Editing a minibinder against the FDX-ACB domain of phenylalanine–tRNA ligase

The target was the FDX-ACB domain of the phenylalanine–tRNA ligase beta subunit from Sulfurimonas denitrificans: SKYQASFRDLSIVMPQEMAYEKIKNVIDASSTKELVRFYVVDKYSDKSLGENMSLSIRFVLQSFDKTLEEEEITNAMNTILEALKNQLGVGIR

The starting design was a 63-residue minibinder: SIEQIYKTVFWLLNQGEYEDALETARYYIEKAEDPEIKEILEKFLEILKRFVAEVEALEEENQ

The site centred on a target strand running from Tyr39 to Tyr44, along with Met53, Leu55 and Arg58, also in strand structure, and a helix bearing Tyr20 and Lys24. The binder met it with its first two helices and their connecting loop. All structures and binding effects described here were computed, not measured. Edits always name binder residues, and each variant was made from and compared with the current lead, initially the starting design.

1. Trp11Asp/Tyr27Val replaced two aromatic residues. Binder Trp11 had rested against target Tyr20, Lys43, Met53 and Leu55, and binder Tyr27 against target Tyr39, Val41 and Arg58. The pair greatly worsened predicted binding and was dropped. No reliable pose emerged, plausibly because a small, charged aspartate could not cover the largely nonpolar patch beneath the tryptophan.

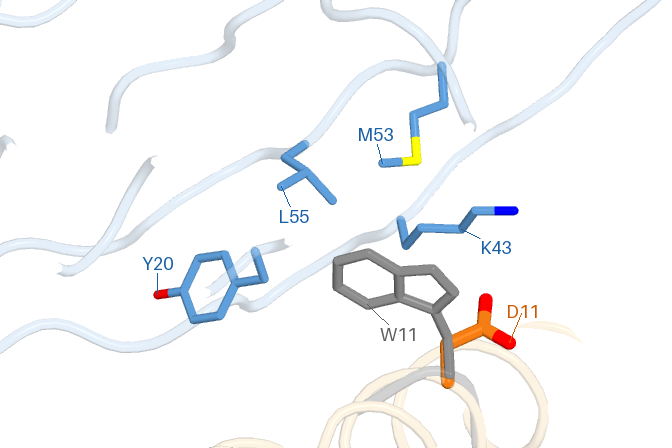
Trp11Asp laid onto the lead's pose, with the old side chain gray, the new one orange, and target Tyr20, Lys43, Met53 and Leu55 blue. Only one of the repeated predictions is pictured each time, with dashes for its possible hydrogen bonds; the text follows the consensus of the predictions, so the two can differ.

2. Glu17Asp/Asp20Ile altered two acids near target Tyr20. Binder Glu17, in the loop, had formed a salt bridge with target Lys24, while binder Asp20 had hydrogen-bonded to target Tyr20 and touched Tyr39. Through these edits, predicted affinity fell sharply. The binder could not be placed with confidence. Shortening one acid and removing the other may have spoiled the polar match with the target helix.

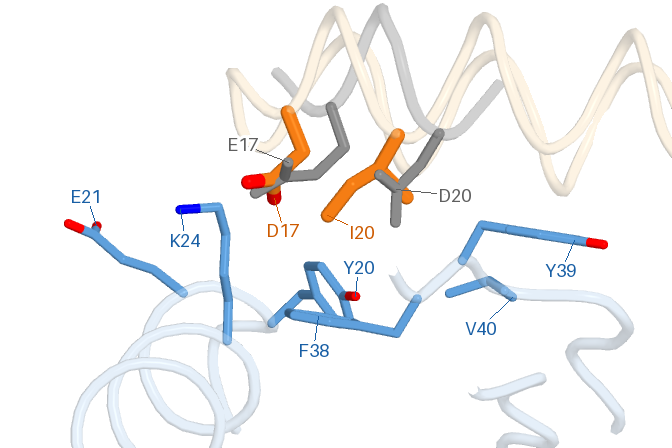
Asp20Ile and Glu17Asp near target Tyr20, Lys24 and Tyr39.

3. Glu17Ile/Tyr27Phe/Tyr28Ala changed the loop acid, the ring lying on target Tyr39, and binder Tyr28, which had hydrogen-bonded to the backbone of target Val41. The modelled grip was looser than before. Phe27 kept the tyrosine's contacts, but Ile17 touched target Tyr20 and Lys24 without a salt bridge, and Ala28 made no lasting contact. Binder Lys31 also came near the like-charged target Arg58. Lost polar bonds and added repulsion probably contributed.

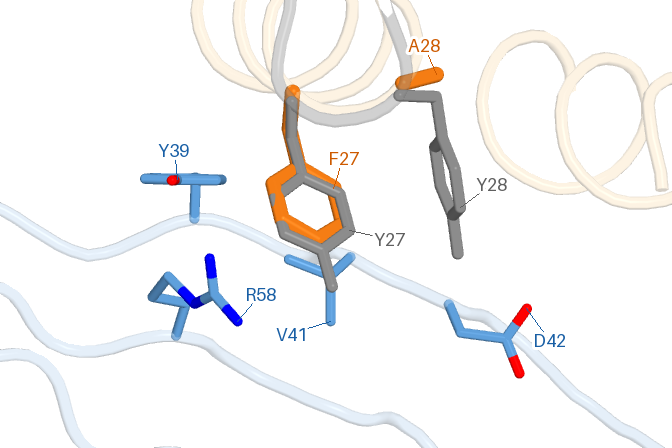
Tyr27Phe and Tyr28Ala near target Tyr39, Val41 and Arg58.

4. Gln15Asp/Asp20Lys/Glu23Asp changed three polar residues. Binder Gln15 and Asp20 had hydrogen-bonded to target Tyr20, the former to its backbone, and binder Glu23 had paired with target Arg37. This variant was predicted to be by far the weaker binder. It had no dependable pose, perhaps partly because the new lysine brought positive charge toward target Lys24.

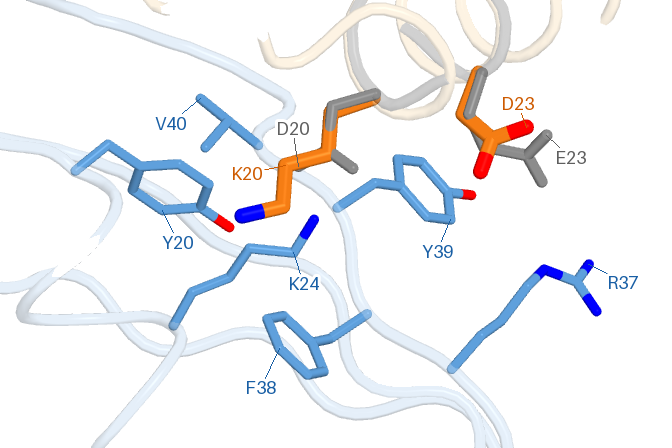
Asp20Lys and Glu23Asp laid onto the lead's pose beside target Tyr20, Lys24 and Arg37.

5. Gln4Trp/Trp11Val edited the first helix. Binder Gln4 had hydrogen-bonded to target Asp42 and the Lys43 backbone, and binder Trp11 had covered the patch around target Met53. The edits were expected to weaken the complex severely. No clear binding mode remained, suggesting that valine was too small for the patch and that a tryptophan elsewhere could not compensate.

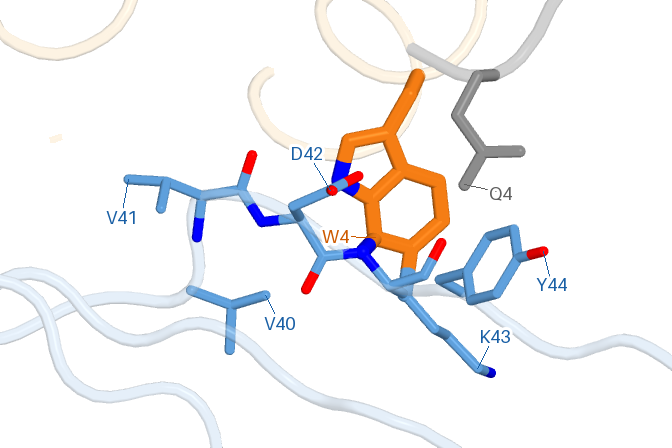
Gln4Trp near target Asp42, Lys43 and Tyr44.

6. Consider Leu12His/Glu17Gln/Tyr28Phe, whose original residues had touched target Val40, Lys24 and Val41, respectively. It made computed binding much worse. With the pose uncertain, only general chemistry suggested why: histidine put polarity at a hydrophobic contact, glutamine lacked the charge for a salt bridge, and phenylalanine lacked a hydrogen-bonding hydroxyl.

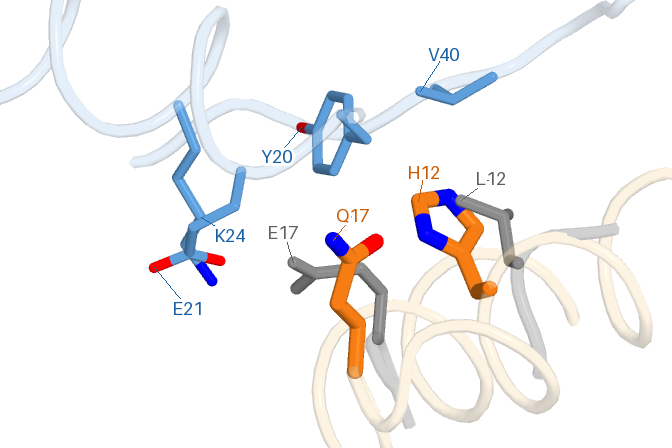
Glu17Gln and Leu12His near target Tyr20, Lys24 and Val40.

7. Glu17Leu/Glu23Val replaced the acids paired with target Lys24 and Arg37. With this modification, predicted affinity fell. Leu17 still touched target Tyr20 and Val23 touched target Tyr39, but both salt bridges vanished, and binder Gln15 stopped packing against target Tyr20. A less secure loop was one plausible cause, though the two edits were not separated.

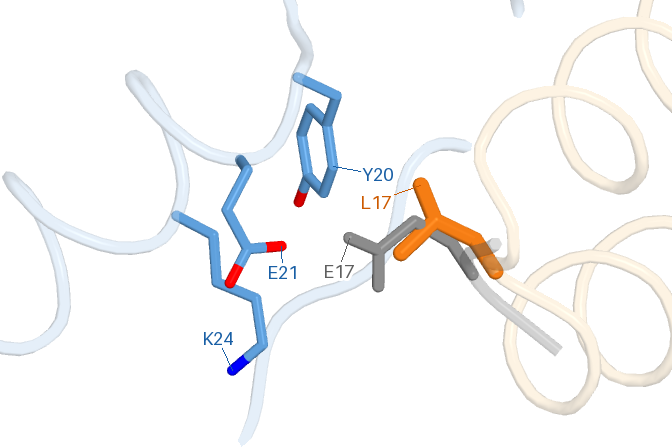
Glu17Leu near target Tyr20, Glu21 and Lys24.

8. Glu17Leu/Asp20Ile removed the acids that had bonded to target Lys24 and Tyr20. The predicted grip was far looser than the current lead's, and no trustworthy pose was found. Variant 7 shared Glu17Leu and suffered less, suggesting that, in that background, isoleucine at binder position 20 cost more than valine at 23.

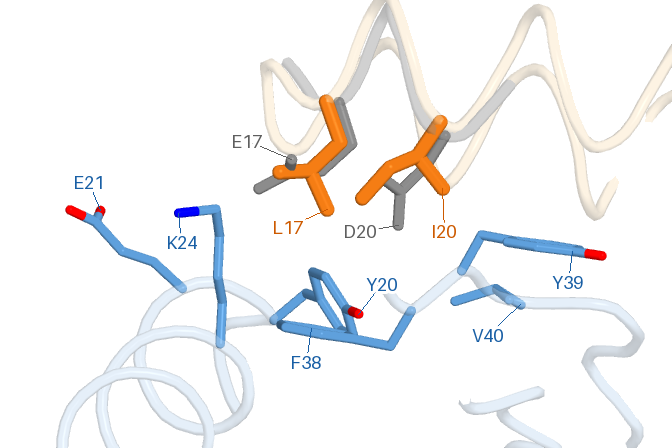
Asp20Ile and Glu17Leu near target Tyr20, Lys24 and Tyr39.

9. Glu17Val/Tyr27Val/Tyr28Trp replaced the partner of target Lys24 and both tyrosines over target Val41. Built from the current lead, it was the weaker binder in the prediction. Trp28 kept the backbone hydrogen bond to target Val41, but Val17 reached only target Tyr20 and Val27 only target Tyr39. The missing salt bridge and thinner cover over the strand were likely reasons.

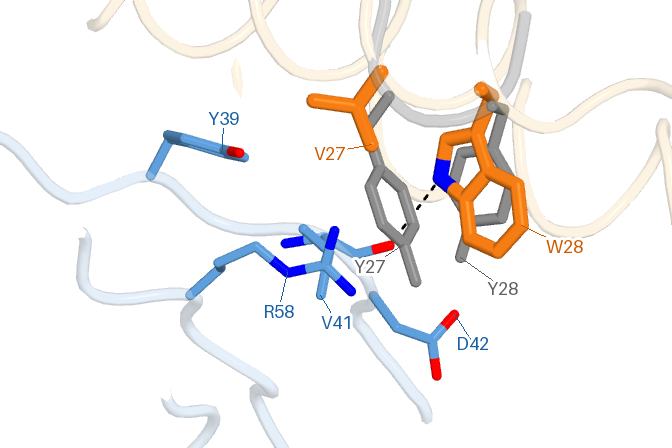
Tyr27Val and Tyr28Trp near target Tyr39, Val41 and Arg58.

10. Thr8Phe/Trp11Glu/Leu12Ile reworked the first helix. Binder Thr8 had nestled against target Asp42 and Lys43, hydrogen-bonding to the latter's backbone, while Trp11 and Leu12 had covered the target's Met53 patch and Val40. The complex was expected to weaken greatly, and its geometry could not be settled. Phenylalanine may have crowded the strand, and glutamate probably suited the nonpolar patch poorly.

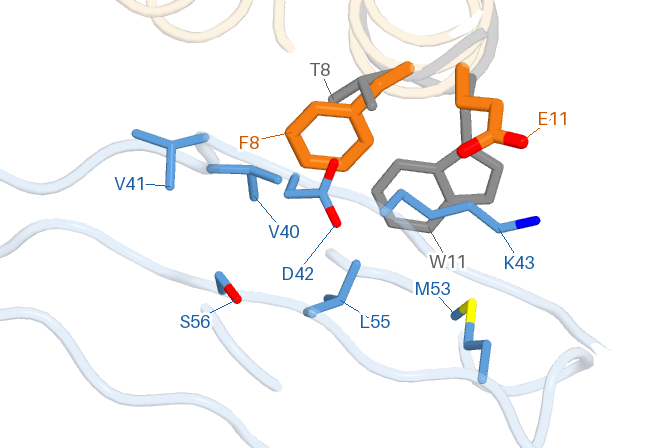
Thr8Phe and Trp11Glu laid onto the lead's pose beside target Asp42, Lys43, Met53 and Leu55.

11. Consider Gln4Arg/Tyr28His. Binder Gln4 had hydrogen-bonded to target Asp42 and Lys43, and binder Tyr28 had both leaned on and bonded to target Val41. The pair improved predicted binding, and this variant became the current lead. Arg4 formed a salt bridge with target Asp42 and lay against target Tyr44, while His28 lost the packing but kept the backbone bond. The new charge pair was a plausible source of the gain, but neither edit was tested alone.

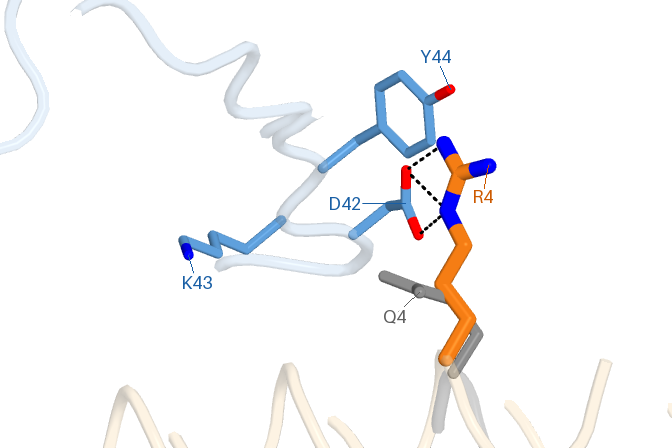
Gln4Arg near target Asp42, Lys43 and Tyr44.

12. Arg4Asn/Thr8Glu replaced the arginine paired with target Asp42 and the threonine bonded to the target Lys43 backbone. Through these edits, modelled affinity fell steeply. No credible pose remained. Removing a positive charge while adding a negative one near target Asp42 may have turned attraction into repulsion.

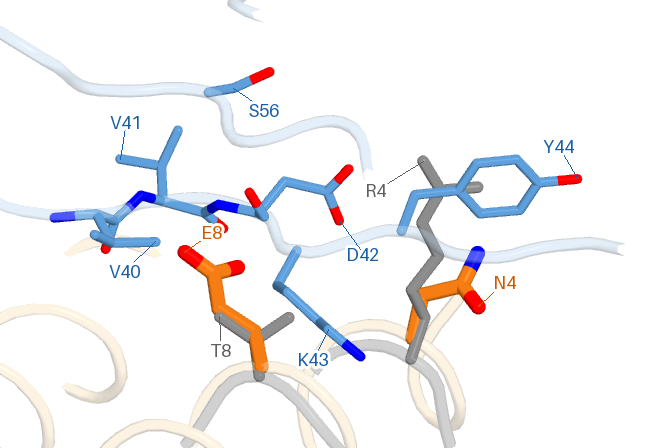
Thr8Glu and Arg4Asn laid onto the lead's pose beside target Asp42, Lys43 and Tyr44.

13. Phe10Gly/Glu23Val/Tyr27His spanned both contacting helices. Binder Phe10 had no stable target contact, Glu23 had engaged target Arg37 and Tyr39, and Tyr27 had lain across target Tyr39, Val41 and Arg58. The predicted grip was tighter than before, and all three edits joined the current lead. Val23 touched target Tyr39, His27 touched target Tyr39 and Val41, and Gly10 remained out of steady contact. The links to target Arg37 and Arg58 disappeared, as did binder Thr24's packing against target Val41, so the contacts did not explain the gain.

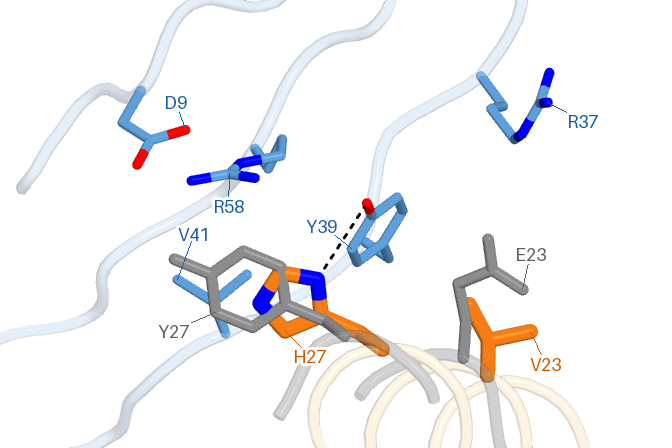
Tyr27His and Glu23Val near target Arg37, Tyr39, Val41 and Arg58.

14. Leu12Met/Val23Met was built from the new lead, in which Leu12 touched target Tyr20 and Val40, and Val23 touched target Tyr39. It was computed to be the weaker binder and was set aside. The methionines kept those contacts, and Met23 also reached target Arg37. Target Lys24 gained packing from binder Glu17 but lost a salt bridge that binder Asp20 had made in the lead. That loss, or the cost of ordering flexible side chains, may have outweighed the added contact.

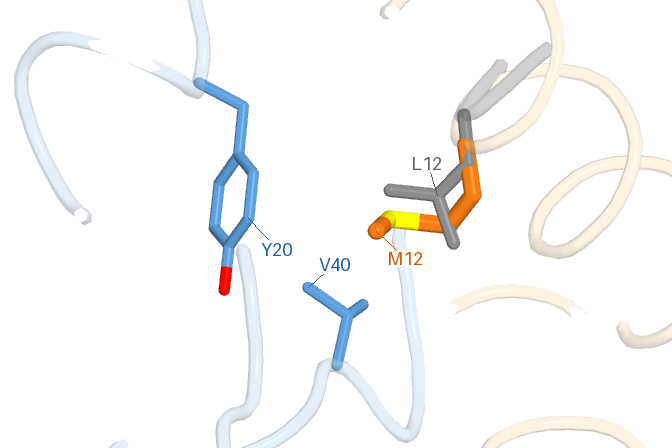
Leu12Met near target Tyr20 and Val40.

15. Thr8Lys/Glu17Asn/Asp20Arg replaced the threonine on the target strand and both acids paired with target Lys24. These edits were expected to weaken the complex drastically. The binder found no convincing placement, possibly because arginine repelled target Lys24 and the new lysine fitted poorly in threonine's space.

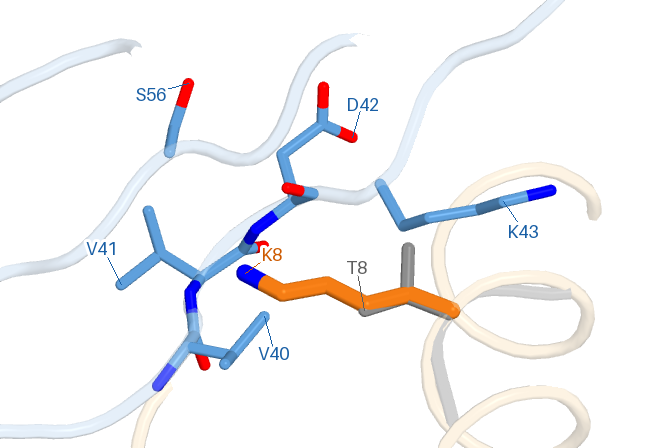
Thr8Lys laid onto the lead's pose beside target Val41, Asp42 and Lys43.

16. Consider Lys43Arg/Phe51Tyr, in the binder's third helix, where neither residue had consistently touched the target. It left predicted binding about the same, and the current lead stood. The new residues made no lasting contact either, which probably explained why these conservative edits mattered little.

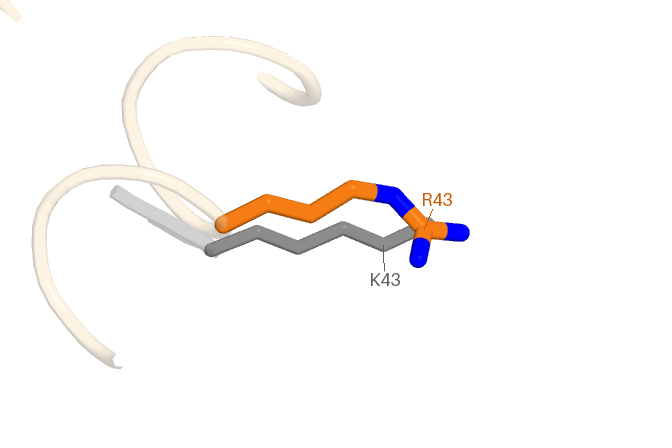
The binder's Lys43Arg edit, with no target residue near enough to draw.

The best design overall was variant 13, which carried Gln4Arg/Phe10Gly/Glu23Val/Tyr27His/Tyr28His. It had a confidently modelled interface and was predicted to bind far better than the starting design.

Its sequence was: SIERIYKTVGWLLNQGEYEDALVTARHHIEKAEDPEIKEILEKFLEILKRFVAEVEALEEENQ

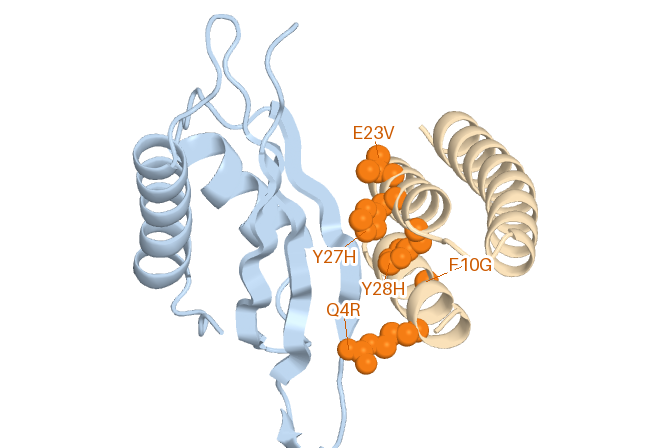
The final complex, with the target pale blue, the binder pale orange, and side chains that differ from the start as orange spheres.

Because edits always came in groups, the preferences at single positions remained inferences. On the binder's first helix, the predictions favored arginine at 4 beside target Asp42 and Tyr44, and a small hydrogen-bonding threonine at 8. They also favored a broad tryptophan ring at 11 over target Tyr20, Lys43, Met53 and Leu55, with leucine at 12 against target Val40. Facing the target helix, they favored keeping glutamine at 15 for the backbone of target Tyr20, and acids at 17 and 20 for target Lys24.

Along the second helix, the favored design placed a compact valine at 23 on target Tyr39 and a ring at 27 across target Tyr39 and Val41. Binder Thr24, which was never varied, and His28 hydrogen-bonded to the backbone of target Val40 and Val41. Contacts with target Arg37 and Arg58 appeared dispensable. The predictions disfavored variants that shrank or charged binder position 11, put bulk or charge at 8, replaced Leu12, gave up the acids at 17 or 20, or left 28 unable to hydrogen-bond.